The target is a DUF7674 domain-containing protein from Pseudonocardiaceae, and the sequence used may represent a single domain of it. Its binding site is formed mainly by helices, and the binder is a nanobody (VHH).

Target sequence: MADWRTRAASLLPELTAVVERESWSCHVFLTELWQLALDGHREDDRDLLTRVYGFAHWCFRQEQFLANAAVVSFYEHVFDEWELRDAVAPWLPTEVVDKVRPLWEWRWPQERLSEVDRLLSGSGTPGERAV

Starting design: EVQLVESGGGLVQPGRSLTLSCAASGFPVYALPMGWYRQAPGKQRELVAAIGSGWTKYADSVKGRFTISRDNAKNSIYLQMNSLRPEDTALYYCAAKDVILKKTYWGQGTQVTVSS

Folding the sequences together gives this model.
Amino acid sequence: MADWRTRAASLLPELTAVVERESWSCHVFLTELWQLALDGHREDDRDLLTRVYGFAHWCFRQEQFLANAAVVSFYEHVFDEWELRDAVAPWLPTEVVDKVRPLWEWRWPQERLSEVDRLLSGSGTPGERAV
Amino acid sequence: EVQLVESGGGLVQPGRSLTLSCAASGFPVYALPMGWYRQAPGKQRELVAAIGSGWTKYADSVKGRFTISRDNAKNSIYLQMNSLRPEDTALYYCAAKDVILKKTYWGQGTQVTVSS
């Protein structure tokens, strides 16, 4: 848990102020991280996207609560900007999709689930530079 | 240890309101998707309302009448139930989902009875 702040500041110096705010938790930081990812997708900033998705995936591989936070506050939302779905799909590792898909199933109509399944089955390697 | 404790159930007349509370311990309530389920005698347990990060969801049968909310300071979620009907009679359960372990934590339930 404490290690996420040090890693976030190292990997994402753009968000150091967010890390240092007394009121910010990892969930709030991961929400801000997704907003930064949107900027990266809209500008096709692959270096930024690699760092953003790399941090989210690192959180996913950690202990129970940090991993849940990555799913709930970041990965659950990656298809919320529907027009970006083709750009987002390649960045999602299979092991992440396995954990987040039940949330999508719970929230979404079958039509939306089917389209996301199609995108994920047709996408190439999730983020070629992802860790 | 994850624990969920429901309260606020009771006997109420049709058309009245009731607020259910679920106090969580062992995790902050914003960290896991949470919800309310209900089970009437002889029926399967069904979702009533759920709350996650930035979203809520309701069963069609309760939309416009019930509202789920979260209070991080009290580490609790709530279900405001308005315009209650006899068919809302059930044992109401609080639940939290760990999406990594694919495990649902359940409370013991609180009884709501809507009867004239």

Residues are numbered sequentially along each chain, not by an antibody scheme. Initially, the binder's CDR1 lies against target His27, Asn68, Val72 and Leu103, while CDR2 reaches target Glu76, His77, Trp106 and Arg107. CDR3 forms hydrogen bonds with target Gln64, Asn68 and Lys99.

All structures and effects on binding are a prediction model's estimates, presumably reasonable but not measured. Each variant is built on, and compared with, the best design so far, called the reference.

## Variant 1: G26W+D98T

In CDR1, Gly26 only grazes target Phe65, while in CDR3, Asp98 hydrogen-bonds to target Gln64 and Asn68. For G26W+D98T, the predicted outcome is a large loss of affinity, and the starting design remains the reference. The variant cannot be placed reliably on the target. Threonine may be too short to maintain the hydrogen bonds, or tryptophan may distort CDR1, but the two effects cannot be separated.

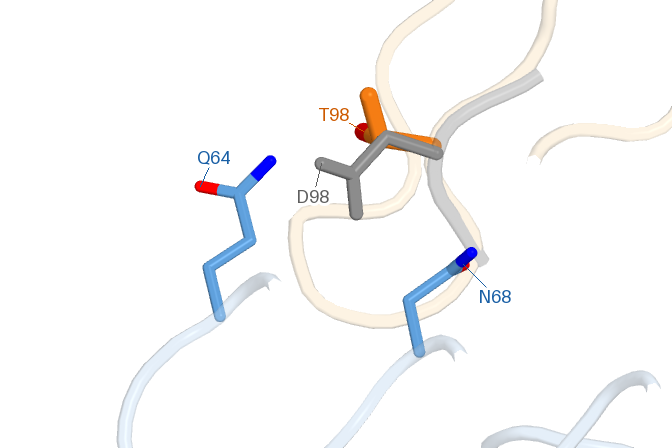
D98T beside target Gln64 and Asn68, with the old side chain in gray, the new one in orange and target residues in blue. Dashes in these pictures mark polar contacts in a single prediction; the text goes by what most predictions agree on, which may be fewer bonds.

## Variant 2: V99Y

Val99 of CDR3 rests on target Val71 and Leu103, and its backbone bonds to target Asn68. In short, V99Y likely leaves predicted binding unchanged, and it is not adopted. Tyrosine keeps the backbone bond and the Leu103 contact but exchanges Val71 for target Pro102, suggesting that one nonpolar contact compensates for another.

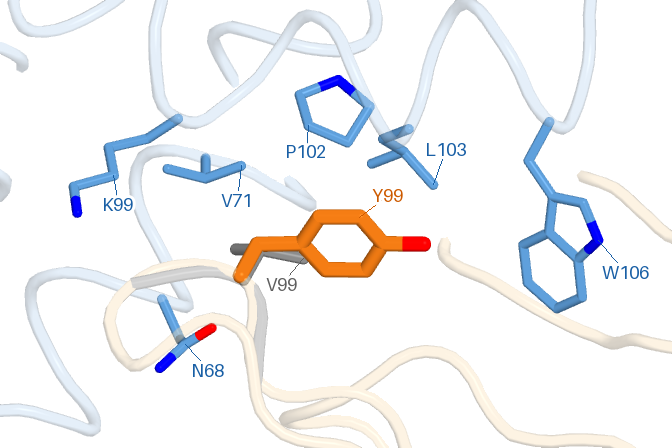
V99Y with target Asn68, Val71, Pro102 and Leu103.

## Variant 3: L101V+K102N

Further along CDR3, Leu101 lies against target Gln64, and Lys102 forms a salt bridge with the target's own Asp98. L101V+K102N in the binder leaves modelled binding about as it is, so the reference stands. Valine scarcely reaches Gln64, and asparagine finds no lasting partner. Both original contacts therefore appear dispensable, perhaps because they are exposed to water.

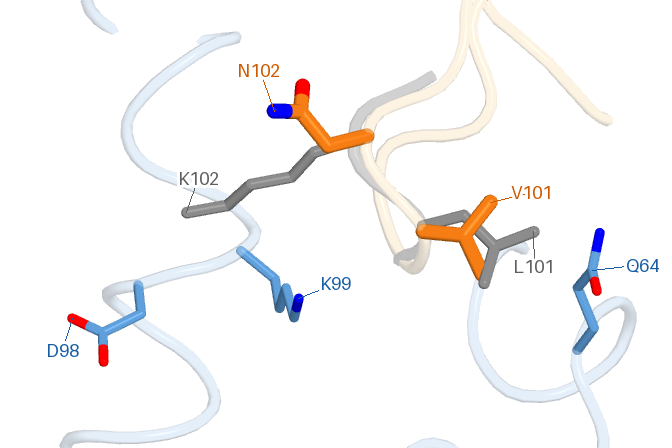
L101V+K102N with target Gln64, Asp98 and Lys99.

## Variant 4: V99D

This replacement returns to binder Val99, whose side chain meets target Val71 and Leu103. The predicted outcome is a large loss of affinity, and V99D is set aside. No dependable bound arrangement emerges. Since tyrosine is tolerated here, the probable cause is the cost of stripping water from a carboxylate beside nonpolar side chains.

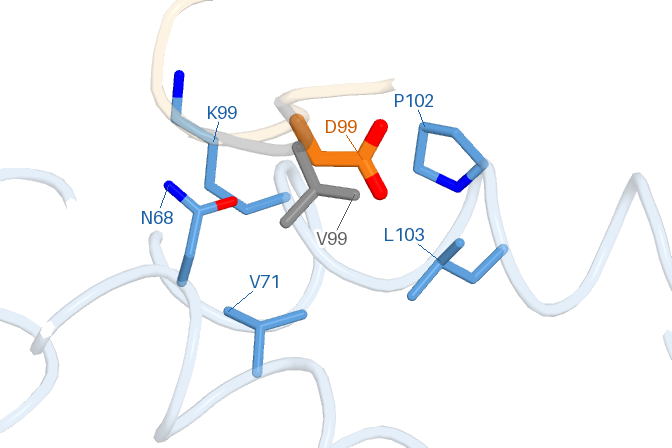
V99D, laid onto the earlier design's pose, with target Asn68, Val71, Pro102 and Leu103.

## Variant 5: I100F

Ile100 of CDR3 sits among target Phe60, Ala67, Asn68 and Lys99, with a backbone hydrogen bond to the last. Put briefly, I100F is expected to bind far worse, and isoleucine stays. The variant's position on the target is too uncertain to assign contacts. A space that accommodates branched isoleucine may be unable to take a longer, rigid ring.

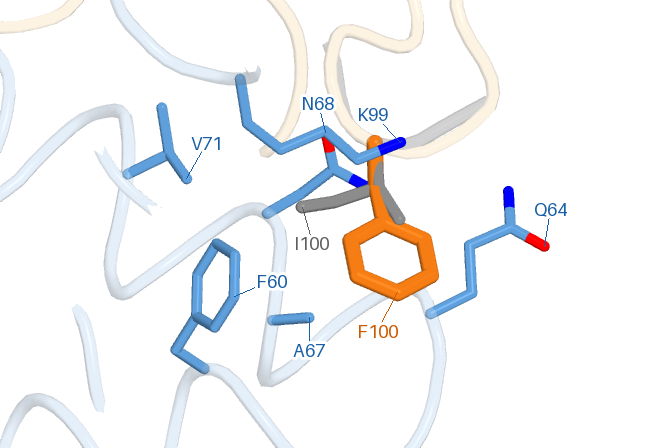
I100F with target Phe60, Ala67, Asn68 and Lys99.

## Variant 6: L32Y

Leu32 of CDR1 contacts target Asn68, which CDR3 also engages. L32Y in the binder is predicted to strengthen binding, and this variant becomes the reference. Tyrosine lies against the same asparagine, so the contacts alone do not explain the gain. Its flat ring may cover the amide more fully than leucine does.

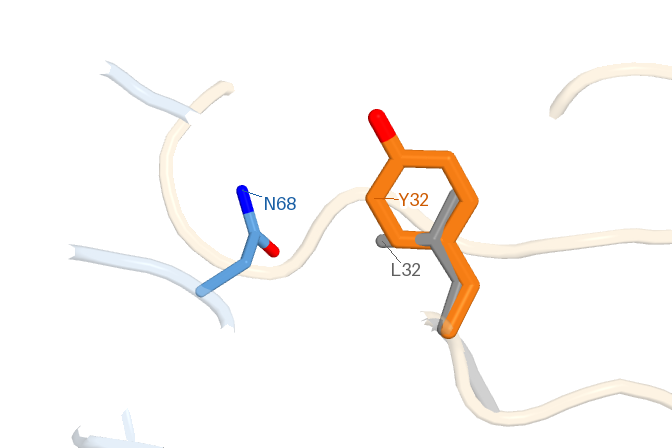
L32Y with target Asn68.

## Variant 7: Y30F

Tyr30 of CDR1 leans on target His27, and Y30F removes only its hydroxyl group. The predicted outcome is essentially no change in affinity, and the reference is retained. Phenylalanine preserves the His27 contact, which suggests that the ring supplies most of this interaction.

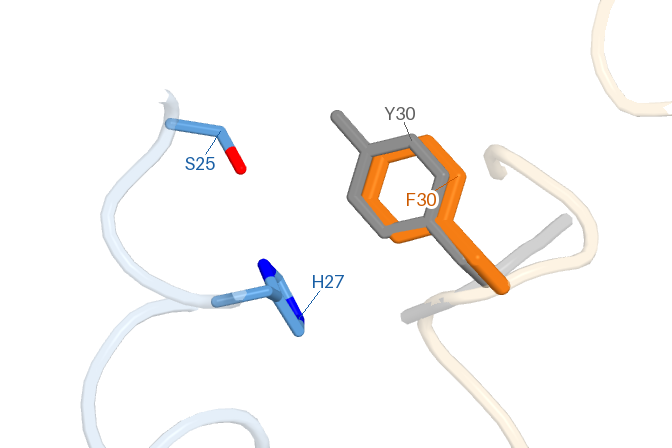
Y30F with target Ser25 and His27.

## Variant 8: Y30F+S53G

The same replacement beside target His27 is now paired with one in CDR2, where Ser53 touches target Val72 and bonds through its backbone to target His77. In short, Y30F+S53G is expected to bind better, and both replacements enter the reference.

Gly53 keeps the backbone bond but gives up Val72, and Phe30 adds target Cys26. Elsewhere, binder Phe27 meets target Phe65, while binder Leu101 leaves target Gln64. Because Y30F alone is neutral, the gain seems to require glycine, alone or together with Phe30. Its small size and flexibility may let the loops settle differently.

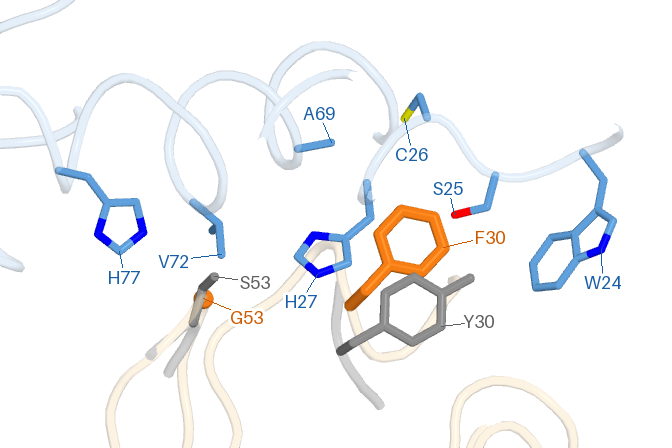
Y30F+S53G with target Cys26, His27, Val72 and His77.

## Variant 9: F27D+D98N

Binder Phe27 now rests on target Phe65, and binder Asp98 still bonds to target Gln64 and Asn68. F27D+D98N greatly weakens modelled binding, and neither replacement is kept.

Asn98 retains both hydrogen bonds, whereas Asp27 has no stable contact. Added contacts from binder Ala31, Lys97 and Leu101 evidently do not compensate. Loss of the aromatic pairing is a plausible cause, although removing the charge at position 98 could also matter.

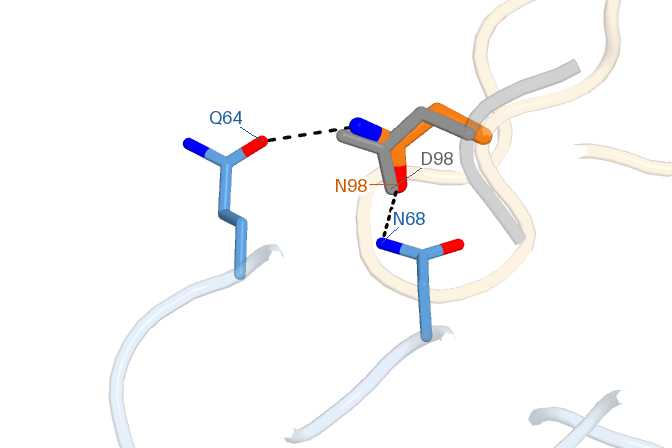
D98N with target Gln64 and Asn68.

## Variant 10: K97Y

Lys97, near the start of CDR3, makes only marginal contact with target Asn68. For K97Y, the predicted outcome is a gain of affinity, and the replacement is carried forward.

Tyrosine lies on target Leu103, a nonpolar surface that probably suits a ring better than a charged amine. CDR1 may benefit too, since Ala31 gains contacts with target Asn68 and Ala69, and Tyr32 now hydrogen-bonds to that asparagine.

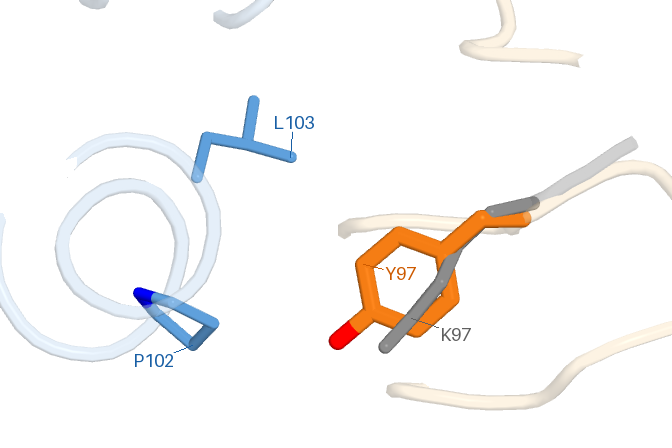
K97Y with target Pro102 and Leu103.

## Variant 11: Y32Q

In this reference, binder Tyr32 lies against target Phe65 and Asn68 and hydrogen-bonds to the latter. Put briefly, Y32Q is expected to bind far worse, so tyrosine stays.

Glutamine still bonds to Asn68 but now rests on target Val72, and binder Phe27, Phe30 and Ala31 each lose a contact. The hydrogen bond thus seems insufficient without the ring, which may support the seating of the whole loop.

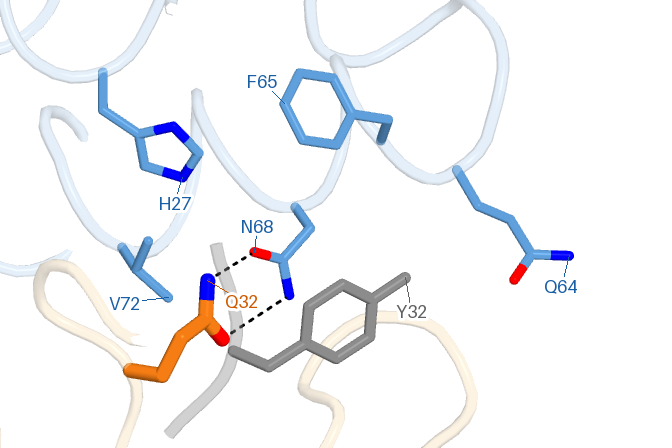
Y32Q with target Phe65, Asn68 and Val72.

## Variant 12: Y97I

Binder Tyr97, which covers target Leu103, is exchanged for a branched aliphatic residue. Y97I is predicted to weaken binding sharply and is not adopted. Isoleucine misses Leu103 and only brushes target Asn68, which also loses its contact with binder Ala31 and its hydrogen bond with binder Tyr32. Hydrophobicity apparently cannot substitute for the reach and shape of tyrosine.

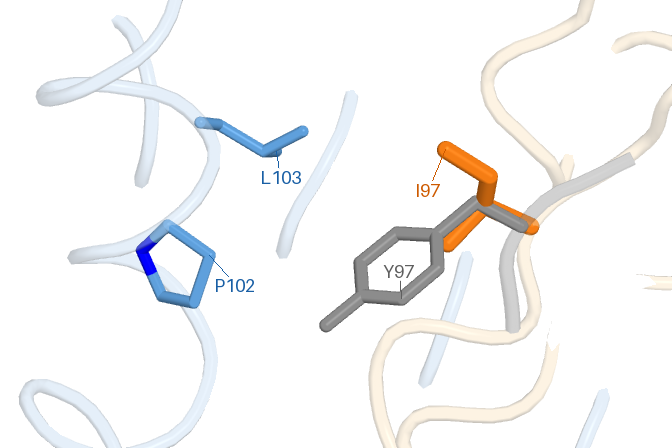
Y97I with target Pro102 and Leu103.

## Variant 13: D98R

Binder Asp98 bridges the amides of target Gln64 and Asn68, and D98R makes this side chain longer and positive. The predicted outcome is a large loss of affinity, leaving the reference unchanged.

Arginine bonds to Gln64 alone, and binder Phe27 and Pro28 both come away from target Phe65. A compact hydrogen-bond acceptor probably fits better here, though size and charge cannot be disentangled.

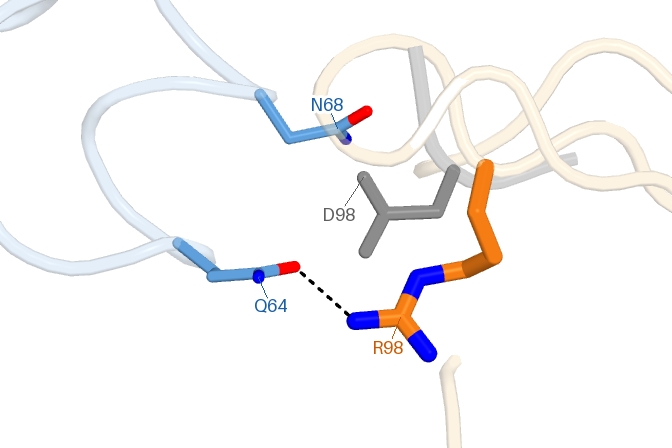
D98R with target Gln64 and Asn68.

## Variant 14: A31R

Ala31 of CDR1 sits against target Asn68 and Ala69. In short, much worse binding is predicted for A31R, and alanine is retained. Arginine contacts target Phe65 instead, while binder Phe27 and Pro28 lose that residue and binder Phe30 loses target Cys26. The long side chain probably cannot fit where the methyl group sits, and displaces its neighbours.

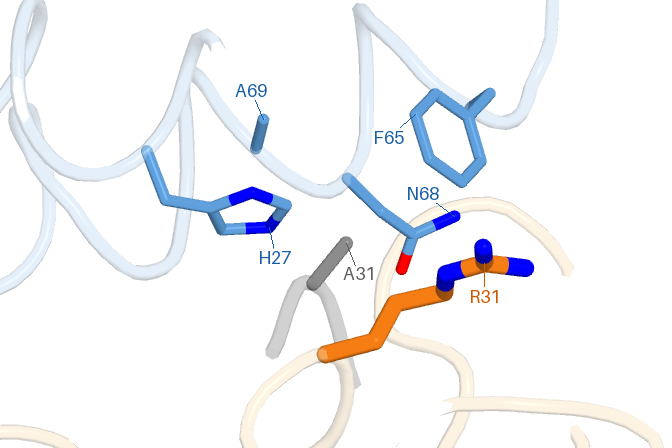
A31R with target His27, Phe65, Asn68 and Ala69.

## Variant 15: Y32L+Y97K

Binder Tyr32 engages target Phe65 and Asn68, and binder Tyr97 engages target Leu103; here both revert to their starting residues. Y32L+Y97K greatly weakens computed binding, so both tyrosines remain.

Leucine touches Asn68 without a hydrogen bond, lysine lies on target Trp106, and binder Phe30 and Ala31 lose contacts. The result agrees with the earlier separate gains and suggests that the rings help hold CDR1 against the target.

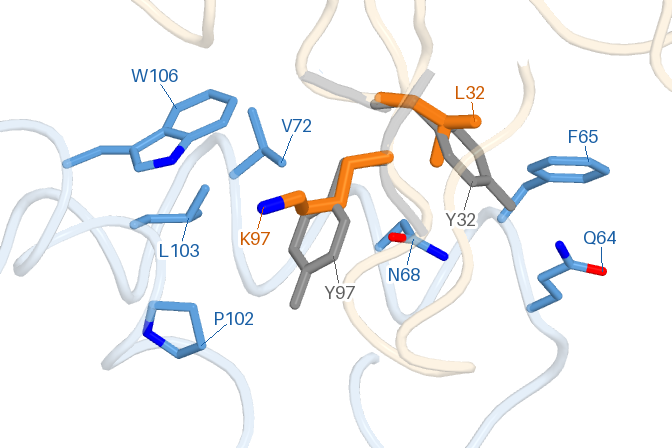
Y32L+Y97K with target Phe65, Asn68, Leu103 and Trp106.

## Variant 16: G53A+W55Y

In CDR2, the Gly53 backbone bonds to target His77, while Trp55 bonds to target Glu76 and lies against it and target Trp106 and Arg107. For G53A+W55Y, the predicted outcome is a loss of affinity, and the reference stands.

Both hydrogen bonds survive and alanine adds target Val72, but tyrosine does not reach Trp106, and binder Phe30 loses target Cys26. The smaller ring, the return of a side chain at position 53, or both may be responsible.

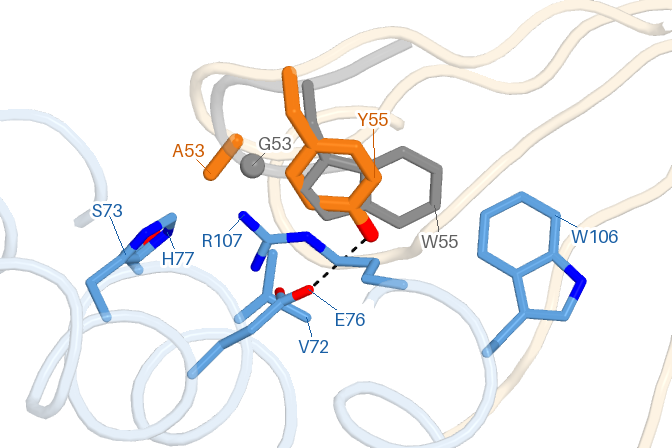
G53A+W55Y with target Val72, Glu76, His77, Trp106 and Arg107.

## The final design and the target's preferences

The best design is variant 10, which carries Y30F+L32Y+S53G+K97Y. It is predicted to bind far better than the starting design, and its interface is modelled with confidence.

Final sequence: EVQLVESGGGLVQPGRSLTLSCAASGFPVFAYPMGWYRQAPGKQRELVAAIGGGWTKYADSVKGRFTISRDNAKNSIYLQMNSLRPEDTALYYCAAYDVILKKTYWGQGTQVTVSS

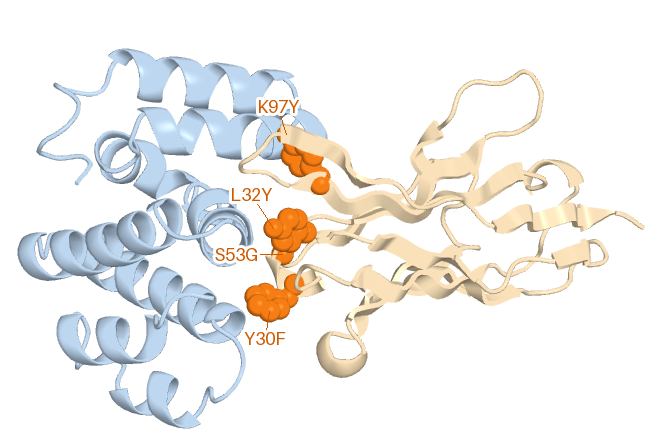
The whole final complex, with the target in pale blue, the binder in pale orange and the side chains that differ from the start as orange spheres.

The predictions favor a binder that surrounds target Asn68 and covers the nonpolar surfaces of target Phe65 and Leu103. In CDR1, this means tyrosine at 32, a small residue at 31 and probably aromatic rings at 27 and 30. In CDR3, it means tyrosine at 97, aspartate at 98 to bond with target Gln64 and Asn68, valine or tyrosine at 99, and isoleucine at 100, whereas 101 and 102 appear more permissive. In CDR2, glycine at 53 is favored alongside Phe30, and tryptophan at 55 reaches target Trp106, although its contribution is not isolated.

The predictions disfavor a negative charge at binder position 99, arginine at 31 or 98, phenylalanine at 100, and loss of either tyrosine ring at 32 or 97. Preserving a hydrogen bond does not appear to be enough when the packing around it is lost.